# Antibody interface review: an XRE-family transcriptional regulator

Target sequence: MLQANQIRAARALLNWSQSELVEKTGLSLTTVRRMEDEKIGPERSSAGNVATVTKVLEEAGILFLEAGHAIEGGPGVRMVK

Starting antibody Fv: VH: DVQLQESGPSLVKPSQTLSLTCSVTGDSISFAIWSWIRKFPGNRLEYMGFVDFDGDASYNPSLKSRISITRDTSKNQYYLDLNSVTTEDTATYYCANAMLSYWGQGTLVTVSA VL: DIVLTQSPATLSVTPGNSVSLSCRASQSVSILLHWYQQKSHESPRLLIKYASQLLSGIPSRFSGSGSGTDFTLSINSVETEDFGMYFCQQLNSPHQTFGGGTKLEIK

Modelled complex:
């Protein structure tokens, strides 16, 4: 499940601004900001927006991990819980 | 803790406009994307459209120029207008968030002459 | 439009047995498929997001699998509260669509 902090972390790994995510996704800045907002997040968006953001970030080289799962990849970070 | 409640007429005549209100409590409608879904007799579900974070709507192409979804953030409500209805628009209408994880109870709207 | 075909249309089962419900898409939807339960006189309830992600509060006896065109909802050891309608929904196109449903009923 894509979470707001994963979007922010993915952008940080790519060294992208929110404006670059806007450009790549075609979503509005409001939508990107709300999806990255810890109190709002992707769950309050649409499934289509979540799919678009996920696809753009994966195509740029991001590997999203489920909690507790590990797979081969480059350097990354994760929360303990 | 988010709750949605549909309201509006249960009977509409053909060629008229079906107008429904969804009242949202426990959350501000500004901070989510909100949708309308309907269920026809015979258990067929149809996604009708949504209103996004900017207040802009997106619609099912099959409903194209007949449908309007709007919101009023001061009342914490969003709305469905479906123009030029026929008996084929008889259905139970649901409001829901865009992820469809919160649904209203549904309201049956019958279109008959 | 992407057509979702659910099978079987009706599935009769004795509580305690396990079942699998099928949803097949007319073209690939990747993992962009959700599953819903609807009991009589209730609103639909989201069970599974993105083919396999079980929502919080849904019993672990429910699971989902598949990608592309073939998807399965499995219920391990069916309980009496599980009877009702099950729908799949695809979100891979601008026009989202639902399957026709599978009725799960007591044998």
């Amino acid at each position: 499940m894509l979470q707001a902090n994963q979007i922010r972390a993915a952008r940080a790994l790519l060294n992208w601004s929110q404006s670059e995510l806007v450009e790549k996704t075609g979503l509005s800045l409001t939508t990107v900001r709300r999806m990255e907002d810890e109190k709002i997040g992707p769950e309050r968006s649409s499934a289509g927006n979540v799919a678009t953001v996920t696809k753009v970030l994966e195509e740029a080289g991001i590997l999203f991990l489920e909690a507790g799962h590990a797979i081969e990849g480059g350097p990354g970070v994760r929360m303990v819980k | 803790d988010v709750q949605l409640q549909e309201s509006g007429p249960s009977l509409v005549k053909p060629s008229q406009t079906l107008s429904l209100t969804c009242s949202v409590t426990g959350d501000s409608i500004s901070f989510a994307i909100w949708s309308w879904i309907r269920k026809f007799p015979g258990n067929r579900l149809e996604y009708m459209g949504f209103v996004d974070f900017d207040g802009d709507a997106s619609y099912n192409p099959s409903l194209k120029s007949r449908i309007s979804i709007t919101r009023d953030t001061s009342k914490n409500q969003y709305y469905l207008d479906l123009n030029s209805v026929t008996t084929e628009d008889t259905a139970t209408y649901y409001c829901a968030n865009a992820m469809l994880s919160y649904w209203g109870q549904g309201t049956l709207v019958t279109v008959s002459a | 439009d992407i057509v979702l075909t659910q099978s079987p249309a009706t599935l009769s089962v004795t509580p305690g047995n396990s079942v699998s419900l099928s949803c097949r898409a007319s073209q690939s939807v990747s993992i962009l498929l959700h599953w819903y339960q609807q009991k009589s006189h209730e609103s639909p309830r989201l069970l599974i997001k993105y083919a396999s992600q079980l929502l919080s509060g849904i019993p672990s006896r429910f699971s989902g699998s598949g990608s592309g065109t073939d998807f399965t909802l499995s219920i391990n050891s069916v309980e009496t509260e599980d009877f009702g309608m099950y729908f799949c929904q695809q979100l891979n196109s601008p026009h989202q669509t639902f399957g026709g449903g599978t009725k799960l009923e007591i044998k």

The target is a Hyphomicrobiales transcriptional regulator with an XRE-family helix-turn-helix domain. VH meets target Ser28, Thr30, Thr31 and Arg34, along with the stretch from Ile40 to Ala47. VL covers the target helix bearing Ala47 and Ala51, and reaches target Met1.

Antibody residues are marked VH or VL, and numbering runs sequentially along each chain. Every structure and outcome here is computed, and none comes from a measurement. Each trial modifies the parent, the best design so far.

## The VH loops at target Arg34 and Arg44

Trial 1 makes VH F31Q/F53V/D54R. Both phenylalanines rest on target Arg34 and Ile40, VH Phe53 also meets target Thr31 and Ser45, and the aspartate hydrogen-bonds to target Ser28 and Thr30. The variant ranks far worse. It cannot be placed reliably, but probably suffers from losing aromatic packing and hydrogen bonds together.

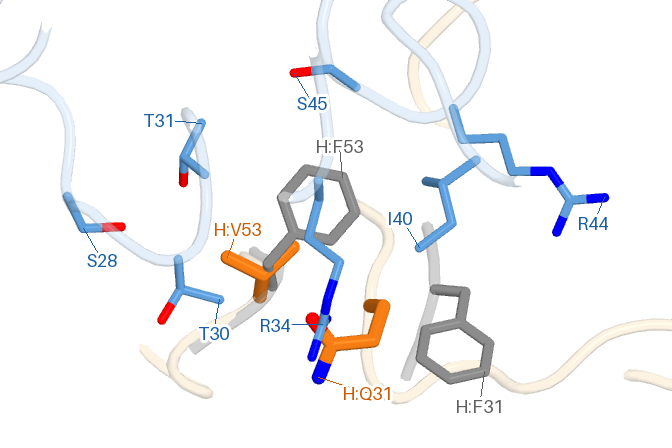
VH F53V/F31Q overlaid on the parent's pose, with old side chains gray, new ones orange, and target residues including Arg34 and Ile40 blue. Throughout, dashed lines are the polar contacts of just the one model drawn; the text counts only contacts that most of the models share.

Trial 2, VH D27I/F31V, replaces the aspartate salt-bridged to target Arg44 and the ring on target Arg34 and Ile40. The pair is expected to hurt. VH Ile27 still touches target Arg44 but cannot pair with its charge, while VH Val31 reaches only target Ile40. Either loss could be responsible.

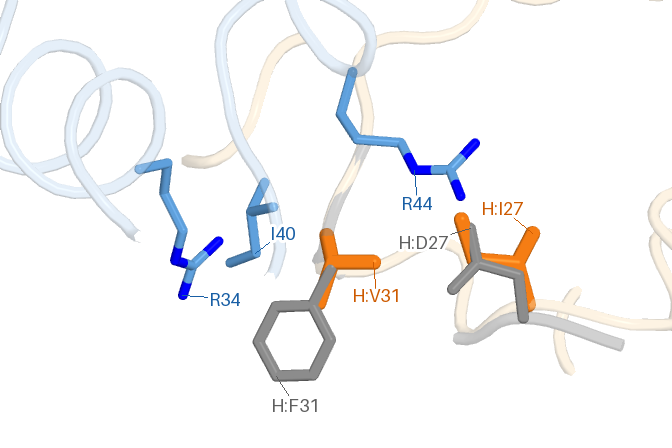
VH F31V/D27I beside target Arg34, Ile40 and Arg44.

Trial 3 introduces VH D27Y/F53Y/D54Y, altering the salt bridge to target Arg44, the packing around Thr31 and Arg34, and the hydrogen bonds to Ser28 and Thr30. This is predicted to destabilize the complex greatly. No dependable pose emerges; tyrosines plausibly make poor substitutes for short, charged aspartates.

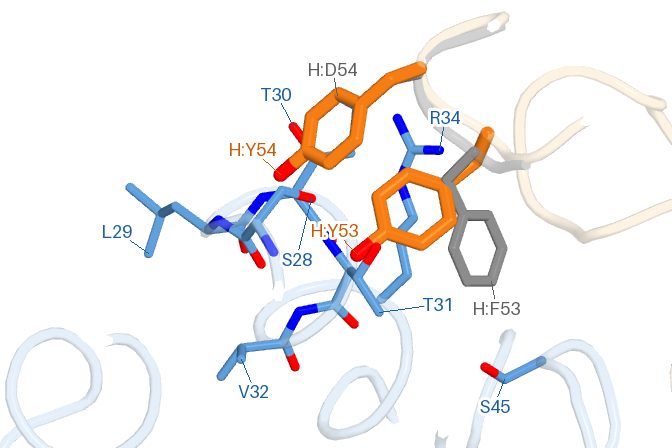
VH F53Y/D54Y on the parent's pose, near target Ser28, Thr30 and Arg34.

## CDR-H3 and VL around target Ser46 and Ala47

Trial 4 combines VH A98F with VL L55M/S93N. The alanine sits against target Ser46, while neither VL residue has a lasting target contact. The design ranks much worse, and its new contacts are uncertain. A phenyl ring may simply not fit where a methyl group did.

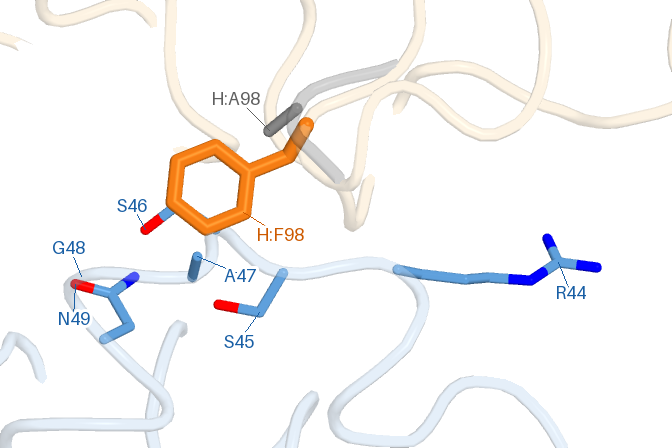
VH A98F superimposed on the parent's pose, by target Ser45, Ser46 and Ala47.

In trial 5, VL L32F/Y50F changes a leucine lying on target Ala51 and a tyrosine that grazes target Met1, Ala47 and Val50. The ranking is essentially unchanged, so the parent stays. VL Phe32 extends from target Ala51 to Thr54 and Lys55, and VL Phe50 settles against target Met1 and Val50. The wider contact brings no evident gain.

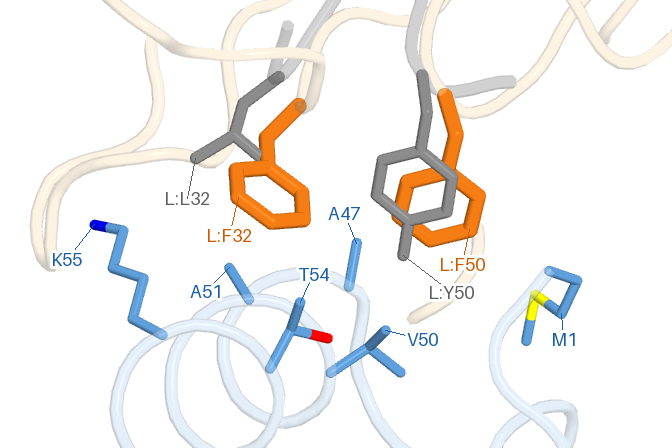
VL Y50F/L32F with target Met1, Val50, Ala51, Thr54 and Lys55.

Trial 6 pairs VH M99L with VL L91N. Both original residues touch target Ala47, and the methionine also covers target Ser46. These substitutions are expected to hurt badly. The pose is unresolved, but a shorter, branched side chain and a polar amide may spoil the nonpolar cover over target Ala47.

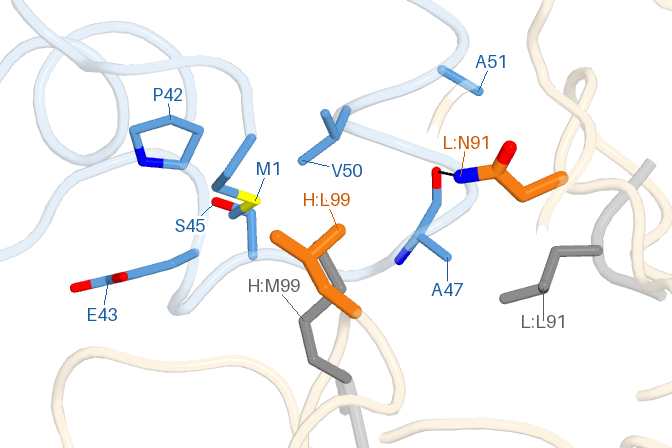
VH M99L and VL L91N around target Ser45, Ala47 and Val50.

## CDR-H2 at target Ser28, Thr30 and Thr31

Trial 7 joins VH S30R/D54Y to VL L32F. The serine has a backbone hydrogen bond with target Arg34, the aspartate bonds to target Ser28 and Thr30, and the leucine meets target Ala51. Strong destabilization is predicted, with no trustworthy pose. Since VL L32F is tolerated in trial 5, suspicion falls on the VH pair.

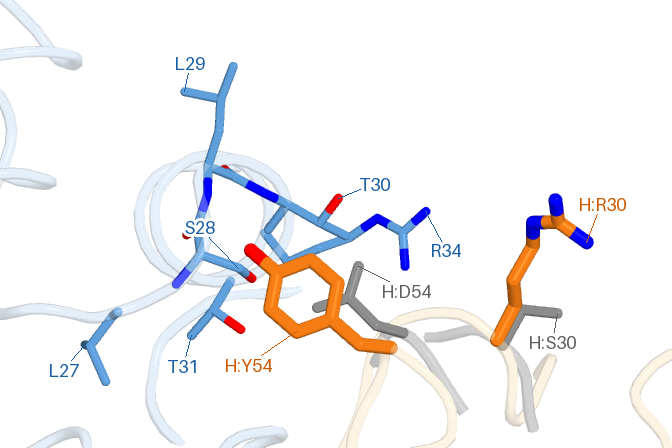
VH D54Y/S30R laid over the parent's pose, near target Ser28, Thr30 and Arg34.

Trial 8 makes VH F53L with VL Y50F/L91V. The phenylalanine spans target Thr31, Arg34, Ile40 and Ser45; the leucine rests on target Ala47, which the tyrosine brushes. The result ranks far worse. Its contacts cannot be assigned, though the smaller side chains at VH 53 and VL 91 may leave gaps.

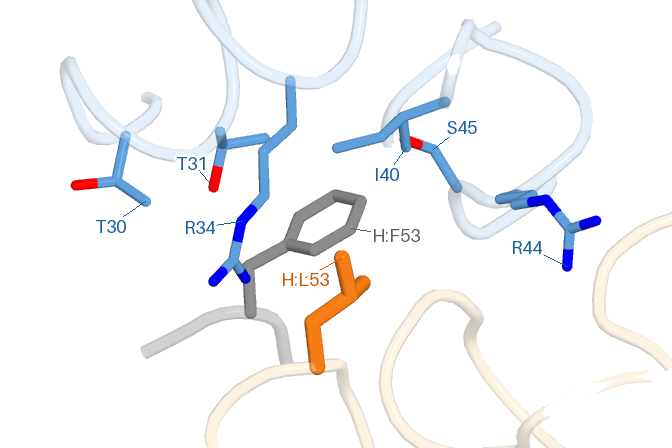
VH F53L among target Thr31, Arg34, Ile40 and Ser45.

Trial 9 tests VH I33V/D54L with VL Y50F. The isoleucine touches target Ser45 and bonds backbone to backbone with target Arg44. The aspartate engages target Ser28 and Thr30, and the tyrosine skims the target's Met1 patch. The combination is expected to hurt severely and yields no clear pose. Leucine's side chain cannot accept hydrogen bonds from the target's hydroxyls, a likely contributor.

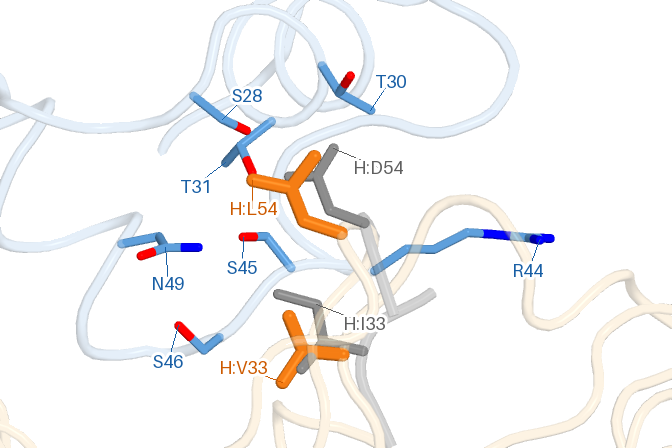
VH D54L/I33V on the parent's pose, with target Ser28, Thr30, Arg44 and Ser45.

## CDR-L2 at target Met1

Trial 10, VL Y50F/Q53F, replaces the tyrosine loosely touching target Met1, Ala47 and Val50 and the glutamine hydrogen-bonded to the target's Met1 backbone. It ranks better and becomes the parent. VL Phe50 now packs against that whole patch, while VL Phe53 only grazes target Met1 and Glu66. Dropping the hydroxyl may suit this nonpolar surface, but trial 5 includes Y50F without gain, and neither substitution is tested alone.

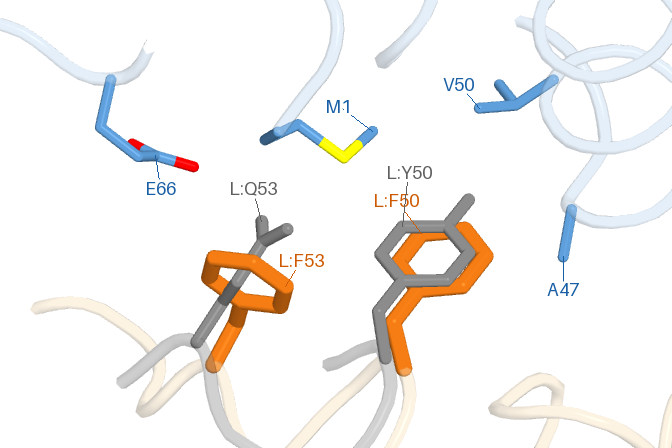
VL Y50F/Q53F beside target Met1, Ala47, Val50 and Glu66.

Trial 11 applies VL L32I/F53Q/L55E. VL Leu32 contacts target Ala51, VL Phe53 brushes target Met1 and Glu66, and VL Leu55 has no persistent target partner. The set is predicted to stabilize the complex and is carried forward. The restored glutamine regains its bond to the target's Met1 backbone, VL Ile32 stays on target Ala51, and VL Glu55 makes no steady contact. Having that bond alongside VL Phe50 may help; the contacts do not explain any contribution from the other substitutions.

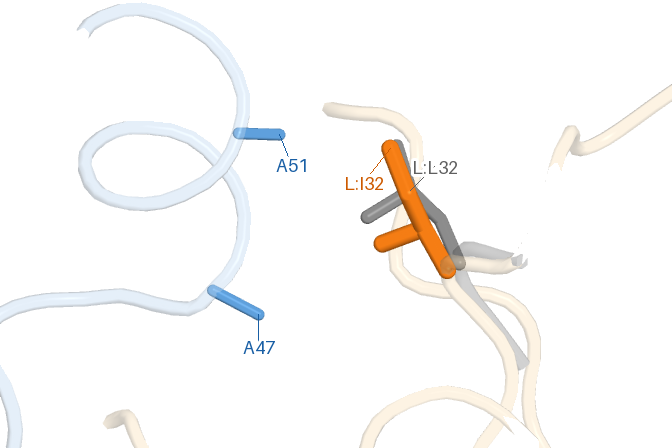
VL L32I next to target Ala47 and Ala51.

## The VH aromatic patch at target Ile40

Trial 12 makes VH I33L/F53I, changing the isoleucine along target Arg44 and Ser45 and the ring amid target Thr31, Arg34, Ile40 and Ser45. It ranks much worse than the parent, without a reliable pose. Both replacements are nonpolar, which suggests that shape matters here as well as hydrophobicity.

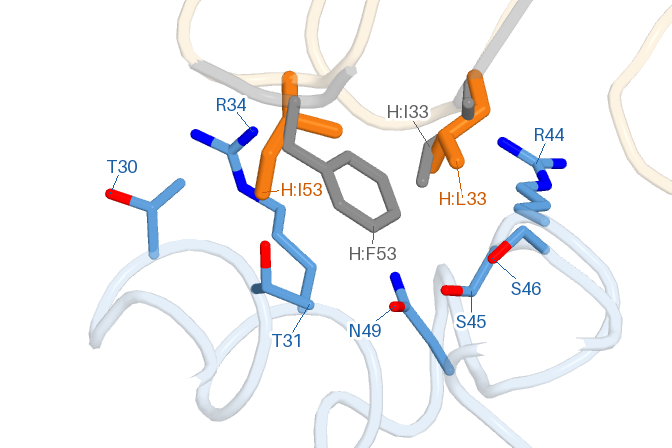
VH F53I/I33L overlaid on the parent's pose, by target Thr31, Arg34, Arg44 and Ser45.

In trial 13, VH F31I/F53I/D54R replaces the rings on target Arg34 and Ile40 and the aspartate at target Ser28 and Thr30. The complex is predicted to be greatly destabilized, and its geometry is uncertain. As in trial 1, lost packing and a positive charge near an arginine-bearing surface could both contribute.

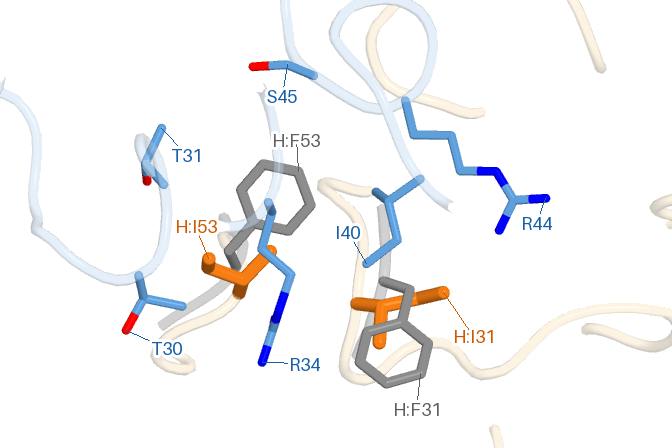
VH F53I/F31I placed on the parent's pose, near target Thr31, Arg34 and Ile40.

## Where VH and VL meet over target Ala47

Trial 14 combines VH A98V with VL F50M/Q53N. The alanine touches target Ser46, the phenylalanine covers target Met1, Ala47 and Val50, and the glutamine bonds to the target's Met1 backbone. This is expected to hurt substantially. With no firm pose, crowding by valine, loss of the ring and asparagine's shorter reach all remain possible causes.

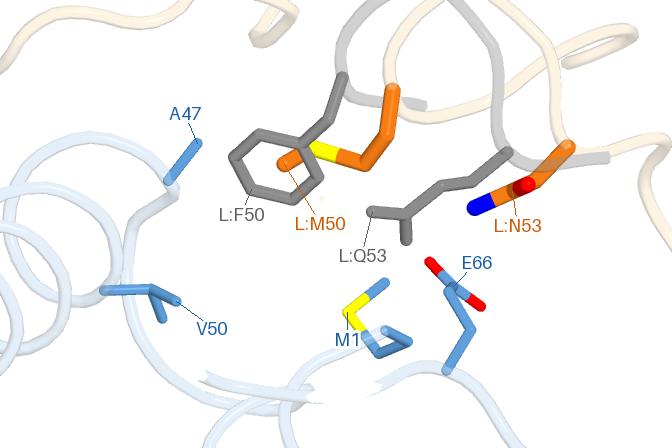
VL F50M/Q53N with target Met1, Ala47, Val50 and Glu66.

Trial 15 is VH F53Y/M99I. The phenylalanine occupies the target's Thr31 and Arg34 patch, and in this parent the methionine contacts target Met1, Ser46 and Ala47. The variant ranks far worse and cannot be positioned with confidence. The added hydroxyl may fit poorly, or branched isoleucine may fail to follow methionine's flexible path.

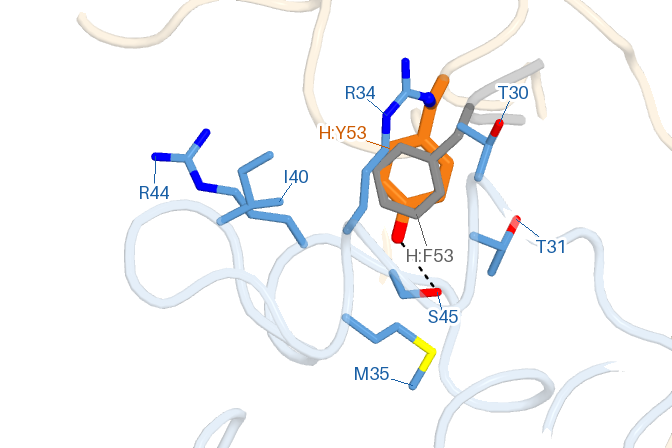
VH F53Y amid target Thr31, Arg34, Ile40 and Ser45.

Trial 16 makes VL F50Y/L91F/S93N. The phenylalanine lies on target Met1, Ala47 and Val50, the leucine on target Ala47, and the serine has no steady target contact. A large destabilization is predicted. VL Tyr50 and VL Phe91 keep the same partners, and VL Asn93 brushes target Gly48 and Thr52, so the contacts do not explain the drop.

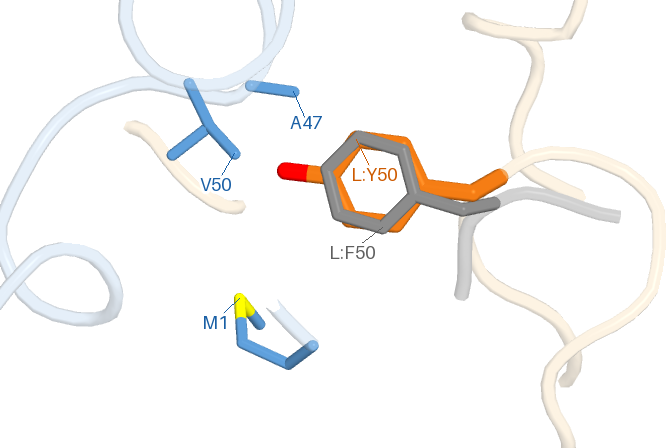
VL F50Y against target Met1, Ala47 and Val50.

## The whole interface

The best design comes from trial 11 and carries VL L32I/Y50F/L55E with VH unchanged. It ranks better than the start, and its interface is predicted with moderate confidence.

Final sequence: VH: DVQLQESGPSLVKPSQTLSLTCSVTGDSISFAIWSWIRKFPGNRLEYMGFVDFDGDASYNPSLKSRISITRDTSKNQYYLDLNSVTTEDTATYYCANAMLSYWGQGTLVTVSA VL: DIVLTQSPATLSVTPGNSVSLSCRASQSVSIILHWYQQKSHESPRLLIKFASQLESGIPSRFSGSGSGTDFTLSINSVETEDFGMYFCQQLNSPHQTFGGGTKLEIK

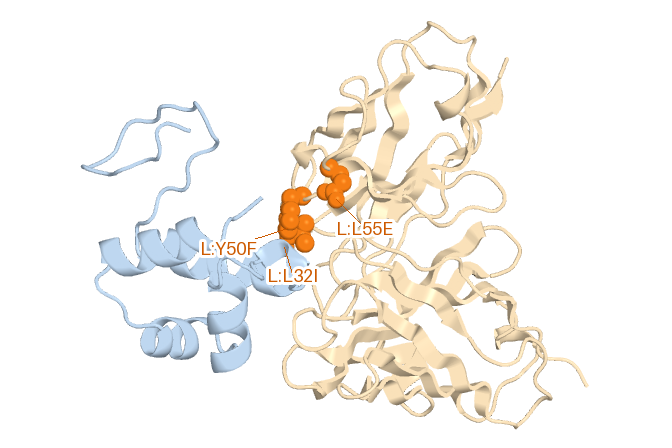
The final complex, with the target pale blue, the antibody pale orange, and side chains that differ from the start as orange spheres.

Because every trial changes several residues, preferences at single positions are inferences. On VH, the predictions favor aspartates at 27 and 54, facing target Arg44 and the Ser28 and Thr30 hydroxyls respectively, and phenylalanines at 31 and 53 against target Arg34 and Ile40. They also favor VH Ile33 along the target's Arg44 backbone, small VH Ala98 at target Ser46, and flexible VH Met99 with VL Leu91 over target Ala47.

The predicted gains come from VL, where the favored combination has VL Phe50 on the nonpolar patch, VL Gln53 bonded to the target's Met1 backbone, VL Ile32 on target Ala51, and VL Glu55 outside the steady contacts. The predictions argue against designs that remove the VH aspartates, shrink the VH rings, enlarge VH Ala98, or make even conservative swaps at VH Phe53, VH Met99 or VL Leu91.